The binder covers a broad face of a DUF3108 domain-containing protein, built mostly of beta strands and bordered by loops. Aromatic and aliphatic side chains share this surface with several arginines and acidic residues. The starting design, a 72-residue minibinder, lays two helices and the loop that follows them across it. All structures and outcomes here are in silico predictions, with binding inferred from a model's assessment of the interface and never measured.

Target sequence: MIGVVGVLAAGPGAPASFALDAVSIVLPQDAPHYRVGDNWTFERSDPLSGKGRTFTQTVTSVHADGSASLLIGPGGGHLELTSEANVIPNGADARSCGIALHFPLRAGERYEADCMATAPSGMRVQRRAQCEVDGVETVKTKAGAFSAIKITMSGVWQPQYGPGGGPMEETLWYAPSVKRVVREEFQGRLAGRGAPATNAIELVHYDVKP

Starting binder: SAAEDAEELEDAQRLYLAAFAKKSDDPEDRELMDEMLVLFFVYLSSRDAPEFPDDSSLALIRRFRRRFRGRA

Co-folded model of the target and the binder:
């Protein structure tokens, strides 16, 4: 398999991506290994409205299968992160939404993700998407520039107990150097209606162990 | 606090489910409920974030709660 690599000209102030050549990054990329104390600060924002809100995630335990439990700040909530860097949201039945990253990541691989998210309120939303691993590119974030693997998702969402849903799109940039998706962009709408709702999540700070 | 704001989102989801079961024919009700449903989808679909609504989401949540609370 010939890996997809980014070719970058040398640039000021971007040490992680500085002086990369066309073959410096090799796919397929294996899953991360979490360590207790690995932590990230993210900012969630709506790109159209501009204002964001930060939150932190810290690995408090690592399980035998390589999955991890994380403490969320502020607020003190918890979440589970699979050994494949997929988030399992809070709630008894939320695990199905954690399969968007399918390791090892192979350029050009396509797969389907079928996810039922359940909130503590009992609200349930299904989404079904075609996923593609597009390749490697440089992503700039408030935490720095990263060589990242881009995964694109396109599909539909449906509330389980409500009116119809509509189309959705999501893009993930997974950076092996920090063991996490460092940027996520999401958009969804009701079919035949209005402007899409949008969301972005971006890495602001990290501290991870090798 | 972010935890209190997340609780407002959760309460709005419960209110939505109750309001949906009542099936109002009012077009303003349906339009606001559609806006809320898309907002809920965005927050439920976030992979790496807790459901901590931002200020614009809170404004919509609070407008929805004012219109539907007490109409049980």
């Amino acid at each position: 398999m010939i890996g997809v690599v980014g070719v970058l000209a040398a640039g000021p102030g971007a040490p992680a991506s500085f002086a990369l050549d066309a073959v410096s990054i090799v796919l397929p990329q294996d899953a991360p290994h979490y360590r207790v104390g690995d932590n990230w600060t993210f900012e969630r924002s709506d790109p159209l409205s501009g204002k964001g809100r930060t939150f932190t995630q810290t690995v408090t335990s690592v399980h035998a299968d390589g999955s991890a439990s994380l403490l969320i700040g502020p607020g003190g909530g918890h979440l589970e992160l699979t050994s494949e860097a997929n988030v399992i949201p809070n709630g008894a039945d939320a695990r199905s939404c954690g399969i968007a990253l399918h390791f090892p990541l192979r350029a050009g691989e396509r797969y389907e993700a079928d996810c039922m998210a359940t909130a503590p309120s009992g609200m349930r939303v299904q989404r079904r998407a075609q996923c593609e691993v597009d390749g490697v590119e440089t992503v700039k974030t408030k935490a720095g520039a990263f060589s990242a693997i881009k995964i694109t998702m396109s599909g539909v969402w449906q509330p389980q107990y409500g009116p119809g849903g509509g189309p959705m799109e999501e893009t993930l940039w997974y950076a092996p150097s920090v063991k996490r998706v460092v940027r996520e962009e999401f958009q969804g709408r009701l079919a035949g209606r209005g402007a899409p709702a949008t969301n972005a999540i971006e890495l602001v700070h990290y501290d991870v162990k090798p | 606090s972010a935890a209190e704001d997340a609780e407002e989102l959760e309460d709005a989801q419960r209110l939505y489910l109750a309001a949906f079961a009542k099936k109002s024919d009012d077009p303003e009700d349906r339009e606001l409920m559609d806006e809320m449903l898309v907002l809920f989808f965005v927050y439920l679909s976030s992979r790496d974030a807790p459901e901590f609504p931002d200020d614009s989401s809170l404004a919509l949540i609070r407008r929805f709660r004012r219109r539907f609370r007490g109409r049980a």

Each mutant is compared with the template, the best design up to that point, and every substitution is in the binder.

The first mutant has asparagine in place of Ser1 at the N-terminus, tyrosine in place of Phe40 in helix 2, and arginine in place of Ala49 in the loop. It is predicted to bind worse. Ala49 rests on the target's Phe55 and Ile201, whereas the arginine leaves Phe55 and lies against the target's Arg44. Repulsion between the two is a plausible cost, though the other substitutions may contribute: Tyr40 gains hydrophobic contacts, and Asn1 makes no lasting ones.

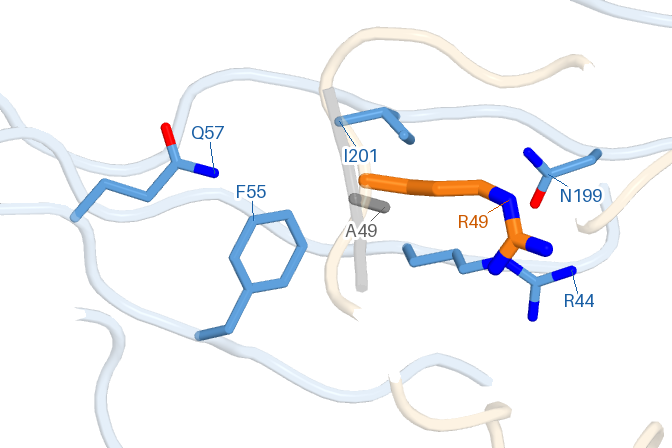
Arginine in place of Ala49 near target Arg44, Phe55 and Ile201, with the old side chain gray, the new one orange and target residues blue. In every panel, a dashed line is a polar contact in that particular model; the text goes by what most predictions agree on, which may be fewer bonds.

With tryptophan in place of Gln13 in helix 1, isoleucine in place of Leu37 in helix 2, and tryptophan in place of Ala49, predicted affinity is lower. Trp13 gives up a hydrogen bond to the target's Ser121, and Ile37 trades target Pro163 for Leu190. Trp49 abandons the target's Phe55 and Ile201 for Pro120, perhaps because it is too large for the alanine's site. Any of the three could be responsible.

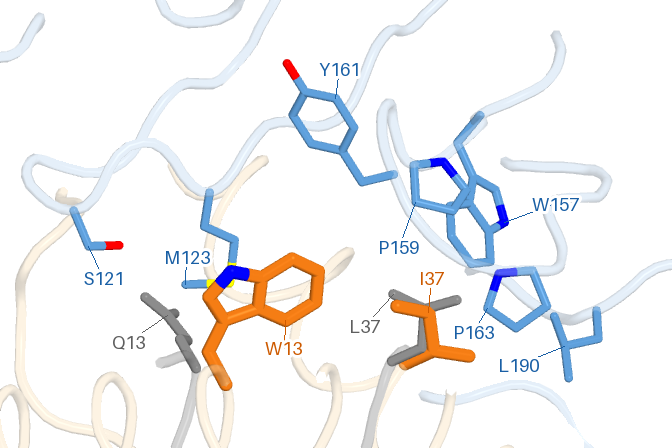
Isoleucine in place of Leu37 and tryptophan in place of Gln13, with target Ser121, Met123, Trp157, Pro163 and Leu190.

Glutamine in place of Arg14 in helix 1, together with phenylalanine in place of Leu44 in helix 2, ranks worse. Gln14 still touches the target's Ser121, and Phe44 covers the same target residues as the leucine: Ala119, Met123 and Val125. The contacts do not explain the drop.

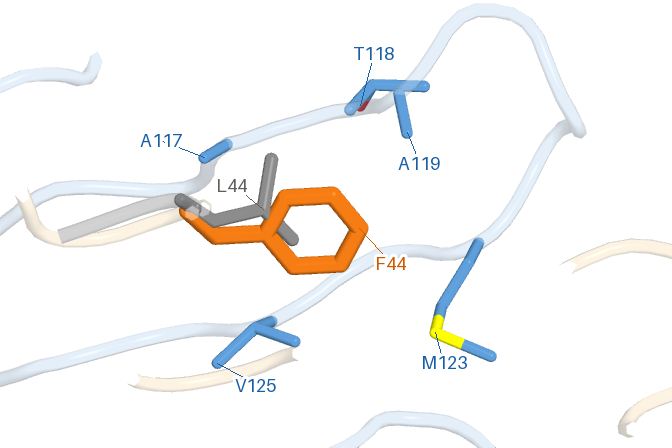
Phenylalanine in place of Leu44, beside target Ala119, Met123 and Val125.

A mutant with leucine in place of Asp48, in the loop, is predicted to bind better and becomes the template. The aspartate forms a salt bridge with the target's Arg180 but also lies near its Glu184, a like charge. Leucine gives up the bridge and settles against target Phe42, Val181, Glu184 and Ile201, keeping the backbone hydrogen bond to Gln57 and adding one to Glu184. The site is largely nonpolar, so filling it with hydrocarbon and removing the repulsion probably outweigh the lost ion pair.

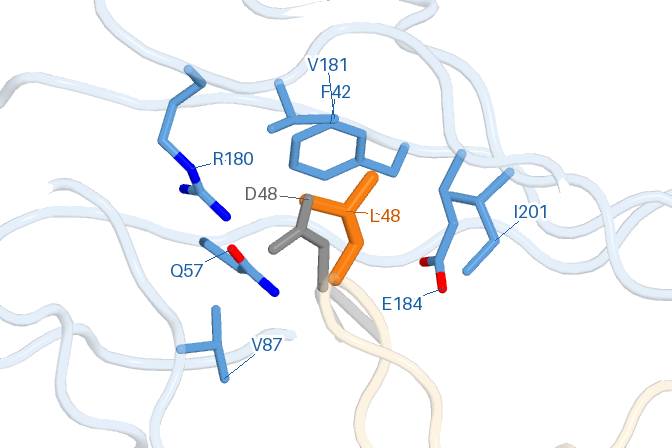
Leucine in place of Asp48, among target Phe42, Arg180, Val181, Glu184 and Ile201.

Further along the loop, serine in place of Ala49 and glycine in place of Pro50 leave predicted affinity about the same. The serine's backbone bonds to the target's Gln57, while glycine loses most of the proline's contact with target Phe55 and Ile72. Gain and loss may cancel.

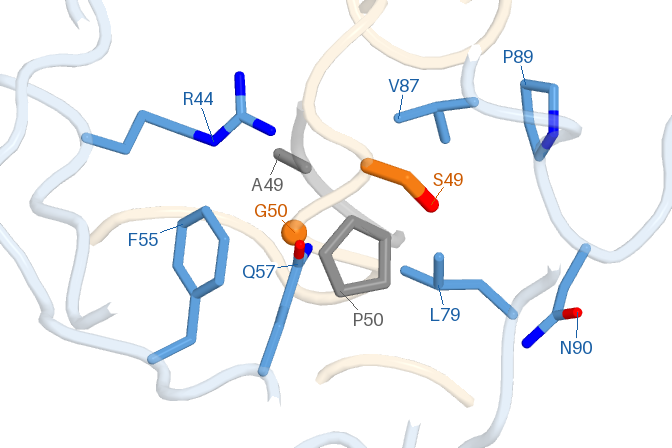
Serine in place of Ala49 and glycine in place of Pro50, near target Arg44, Phe55 and Gln57.

Glutamate in place of Asp5, in helix 1, ranks level with the template. Both acids form a salt bridge with the target's Arg53, whose long, flexible side chain can presumably accommodate either length.

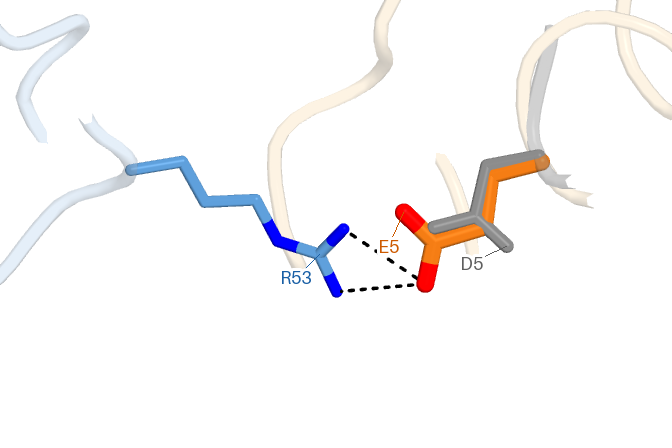
Glutamate in place of Asp5, beside target Arg53.

The next mutant combines glutamine in place of Tyr43 in helix 2, isoleucine in place of Leu48, and tyrosine in place of Ser56 in helix 3. It ranks about the same. Ile48 touches the same target side chains as leucine, suggesting that either aliphatic shape fits, although the backbone bond to Glu184 goes. Gln43 only grazes the target's Arg44, and Tyr56 exchanges hydrogen bonds to target Asp46 for contact with Pro47.

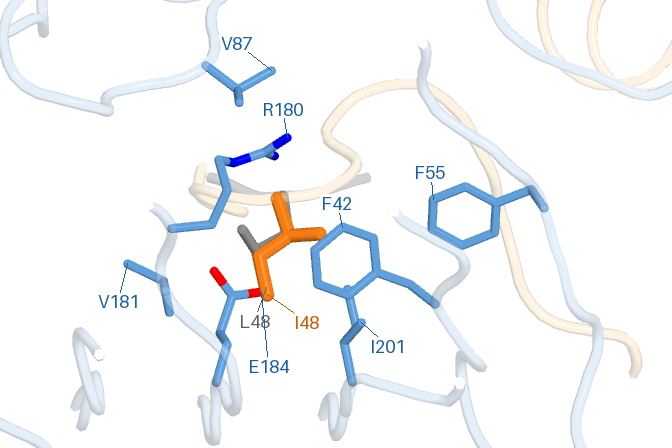
Isoleucine in place of Leu48, among target Phe42, Val181, Glu184 and Ile201.

Predicted affinity is higher with methionine in place of Leu44 and glutamate in place of Asp55 in helix 3, and both are carried forward. Methionine keeps the leucine's contacts and reaches on to the target's Ala117 and Thr118, as a longer, unbranched chain can. Asp55 sits close to the target's Asp46, whereas Glu55 hardly meets it. Wider packing and reduced repulsion are both reasonable explanations, and this mutant cannot separate them.

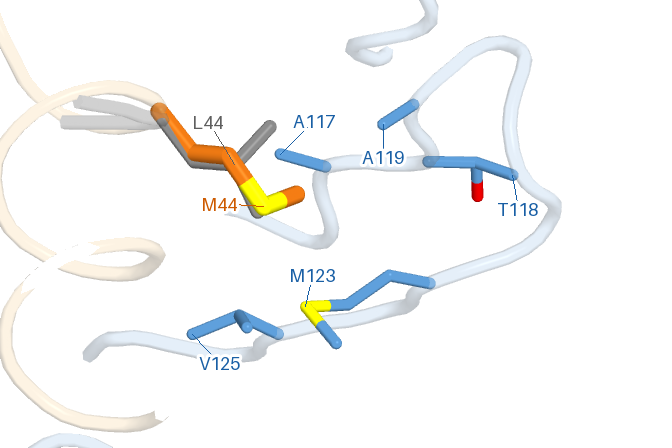
Methionine in place of Leu44, with target Ala117, Thr118, Ala119, Met123 and Val125.

Leucine in place of Ala2, at the start of helix 1, makes no appreciable difference to the ranking. It keeps the contact with the target's Pro74 and adds Gly76, but a glycine offers little surface to bury.

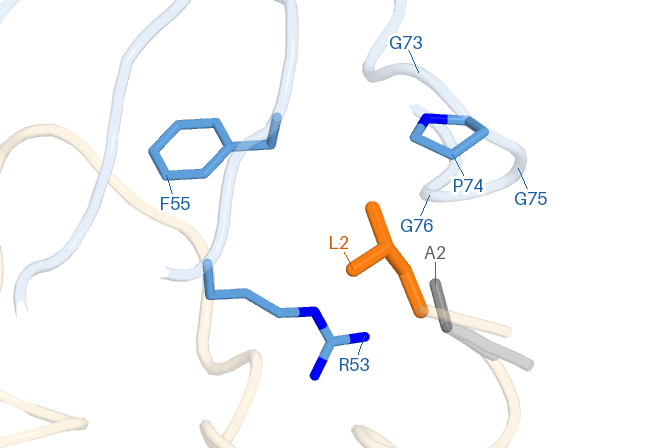
Leucine in place of Ala2, near target Pro74 and Gly76.

On its own, serine in place of Ala49 is predicted to bind about as well as the template. Either residue leans on the target's Phe55 and bonds through its backbone to Arg44, so the hydroxyl appears tolerated without adding anything.

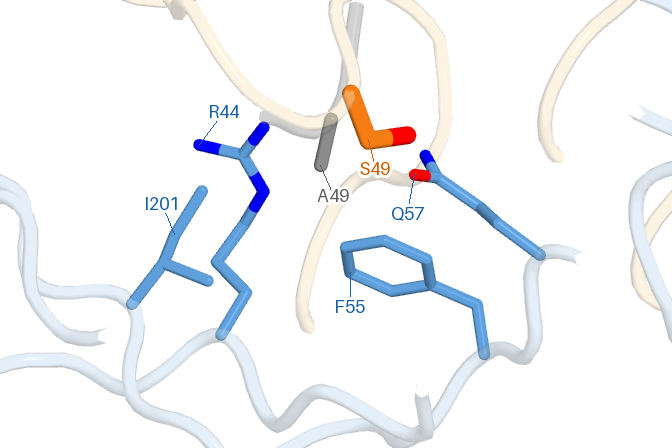
Serine in place of Ala49, beside target Arg44 and Phe55.

The mutant with glutamine in place of Leu37 is predicted to bind worse. In helix 2, leucine lies against the target's Trp157, Pro159 and Pro163, and glutamine loses Pro163. An amide against these largely nonpolar rings probably sheds water without finding good hydrogen-bond partners in return.

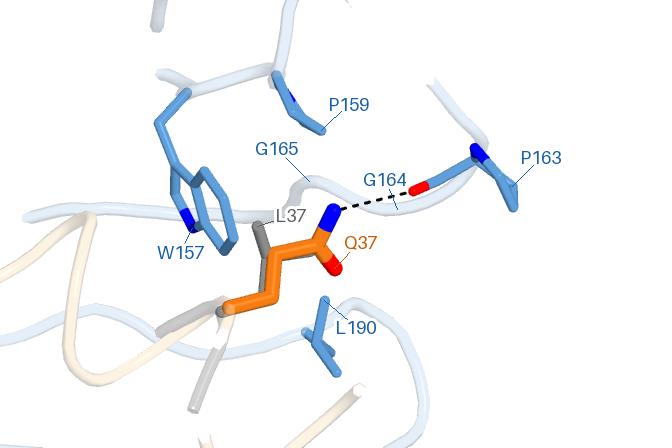
Glutamine in place of Leu37, against target Trp157, Pro159 and Pro163.

Arginine in place of Ala6 and valine in place of Glu10, both in helix 1, come with serine in place of Asp54 in the loop. The ranking is essentially unchanged. Arg6 gains a hydrogen bond to the backbone of target Gly76, Val10 keeps the contact with Ser121, and Ser54 shifts from the target's Arg44 to its Asp46. The new bond brings no evident net benefit.

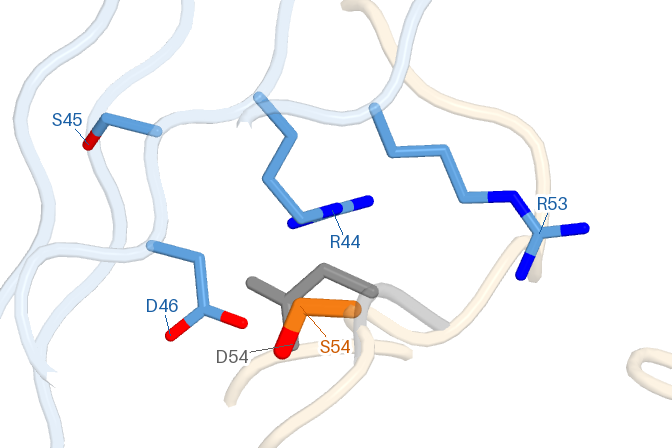
Serine in place of Asp54, near target Arg44 and Asp46.

Leucine in place of Ala2 returns alongside two loop substitutions, valine in place of Phe52 and asparagine in place of Asp54. This mutant ranks better and becomes the template. Val52 moves from the target's Ile72 to Phe55 and makes a backbone hydrogen bond to Arg44. Asn54 stays on target Arg44, also touches Asp46, and bonds to the backbone of the target's Ser45; unlike aspartate, its amide can donate hydrogen bonds. Leu2 meets target Gly73 and Pro74, and the binder's Ala3 gains a backbone bond to Gly75. Since Leu2 alone was neutral, the loop pair seems the likelier source of the gain, though all three may cooperate.

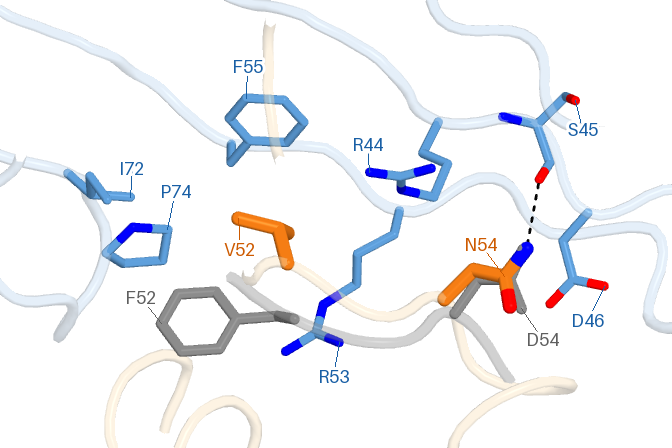
Asparagine in place of Asp54 and valine in place of Phe52, with target Arg44, Ser45, Asp46, Phe55 and Ile72.

Predicted affinity holds steady with lysine in place of Glu10 in helix 1. The lysine touches the target's Pro120 as well as Ser121. Neither partner is charged, which may be why reversing the charge matters so little.

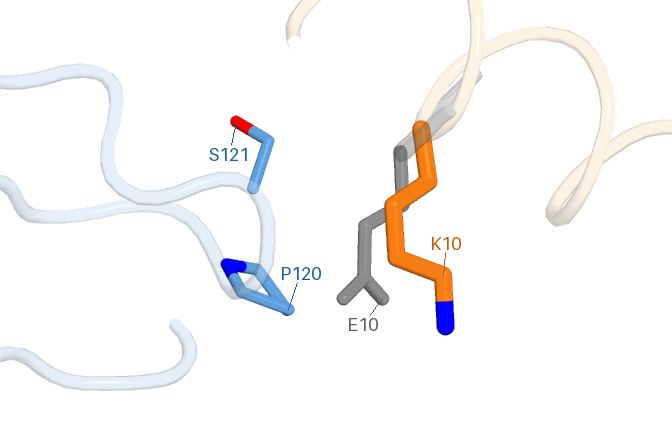
Lysine in place of Glu10, beside target Pro120 and Ser121.

In helix 2, tyrosine in place of Phe41 and glutamine in place of Ser45, joined by asparagine in place of Glu51 in the loop, rank about the same. Tyr41 keeps its ring against target Val125, Trp157, Met168 and Phe186 but loses Arg127. Gln45 retains the hydrogen bond to the target's Arg127 and adds one to Glu170. Position 51 scarcely reaches the target in either form, so the interface is largely preserved.

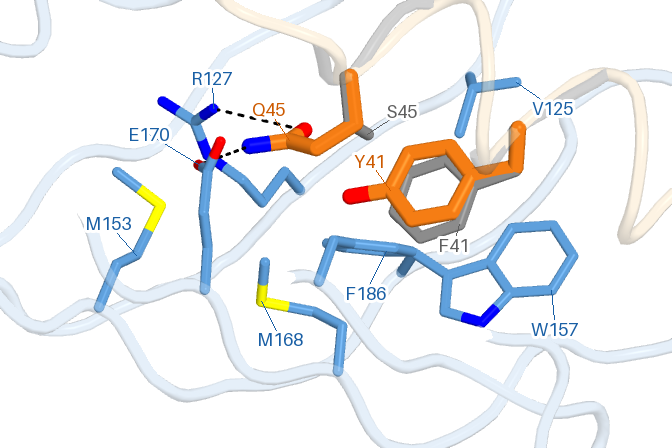
Tyrosine in place of Phe41 and glutamine in place of Ser45, with target Arg127, Trp157, Glu170 and Phe186.

Another mutant has glutamine in place of Met44, tyrosine in place of Arg47 in the loop, and aspartate in place of Glu55. It is predicted to bind neither better nor worse. Of the methionine's target partners, Gln44 keeps only Val125. Tyr47 removes a positive charge near the target's Arg127, adds contact with Leu101 and Val181, and bonds to the backbone of Ala85 instead of Cys97 and Val87. Asp55 now forms a salt bridge with target Arg53. These gains may offset the loss at position 44.

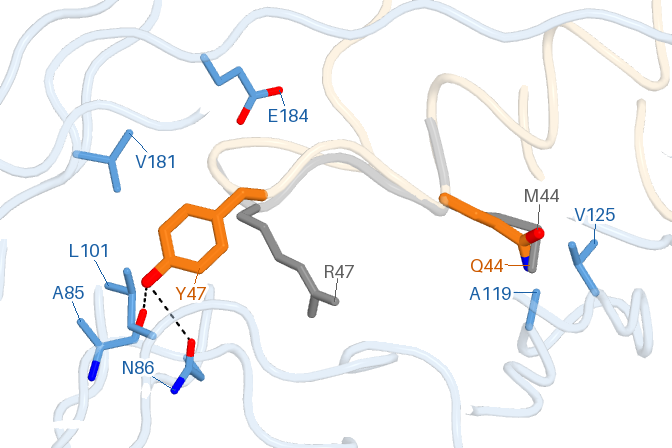
Tyrosine in place of Arg47 and glutamine in place of Met44, with target Ala85, Leu101, Val125 and Val181.

The best design overall carries Leu2, Met44, Leu48, Val52, Asn54 and Glu55. It ranks far better than the starting design, and its interface is predicted with confidence.

Final binder: SLAEDAEELEDAQRLYLAAFAKKSDDPEDRELMDEMLVLFFVYMSSRLAPEVPNESSLALIRRFRRRFRGRA

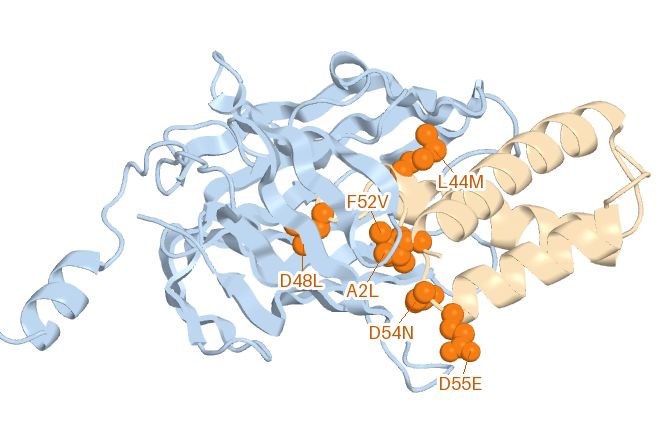
The final complex, with the target pale blue, the binder pale orange and side chains that differ from the start as orange spheres.

Against this target, the predictions favor nonpolar side chains at two main sites. Binder position 48 wants an aliphatic residue against target Phe42, Val181 and Ile201: leucine, or apparently isoleucine. In helix 2, leucine suits position 37 against target Trp157 and the nearby prolines, with an aromatic ring at 41 and methionine at 44 extending the hydrophobic contact. Around these sites, the favored design has an acid at 5 for target Arg53, a small residue at 49, and Val52 and Asn54 hydrogen-bonding along the target's Arg44 and Ser45, although the benefits of Met44, Val52 and Asn54 are seen only in combinations. Position 10 tolerates varied chemistry. The predictions argue against aspartate at 48 and glutamine at 37 and, less firmly, against bulky residues at 49 or a positive charge beside the target's Arg44.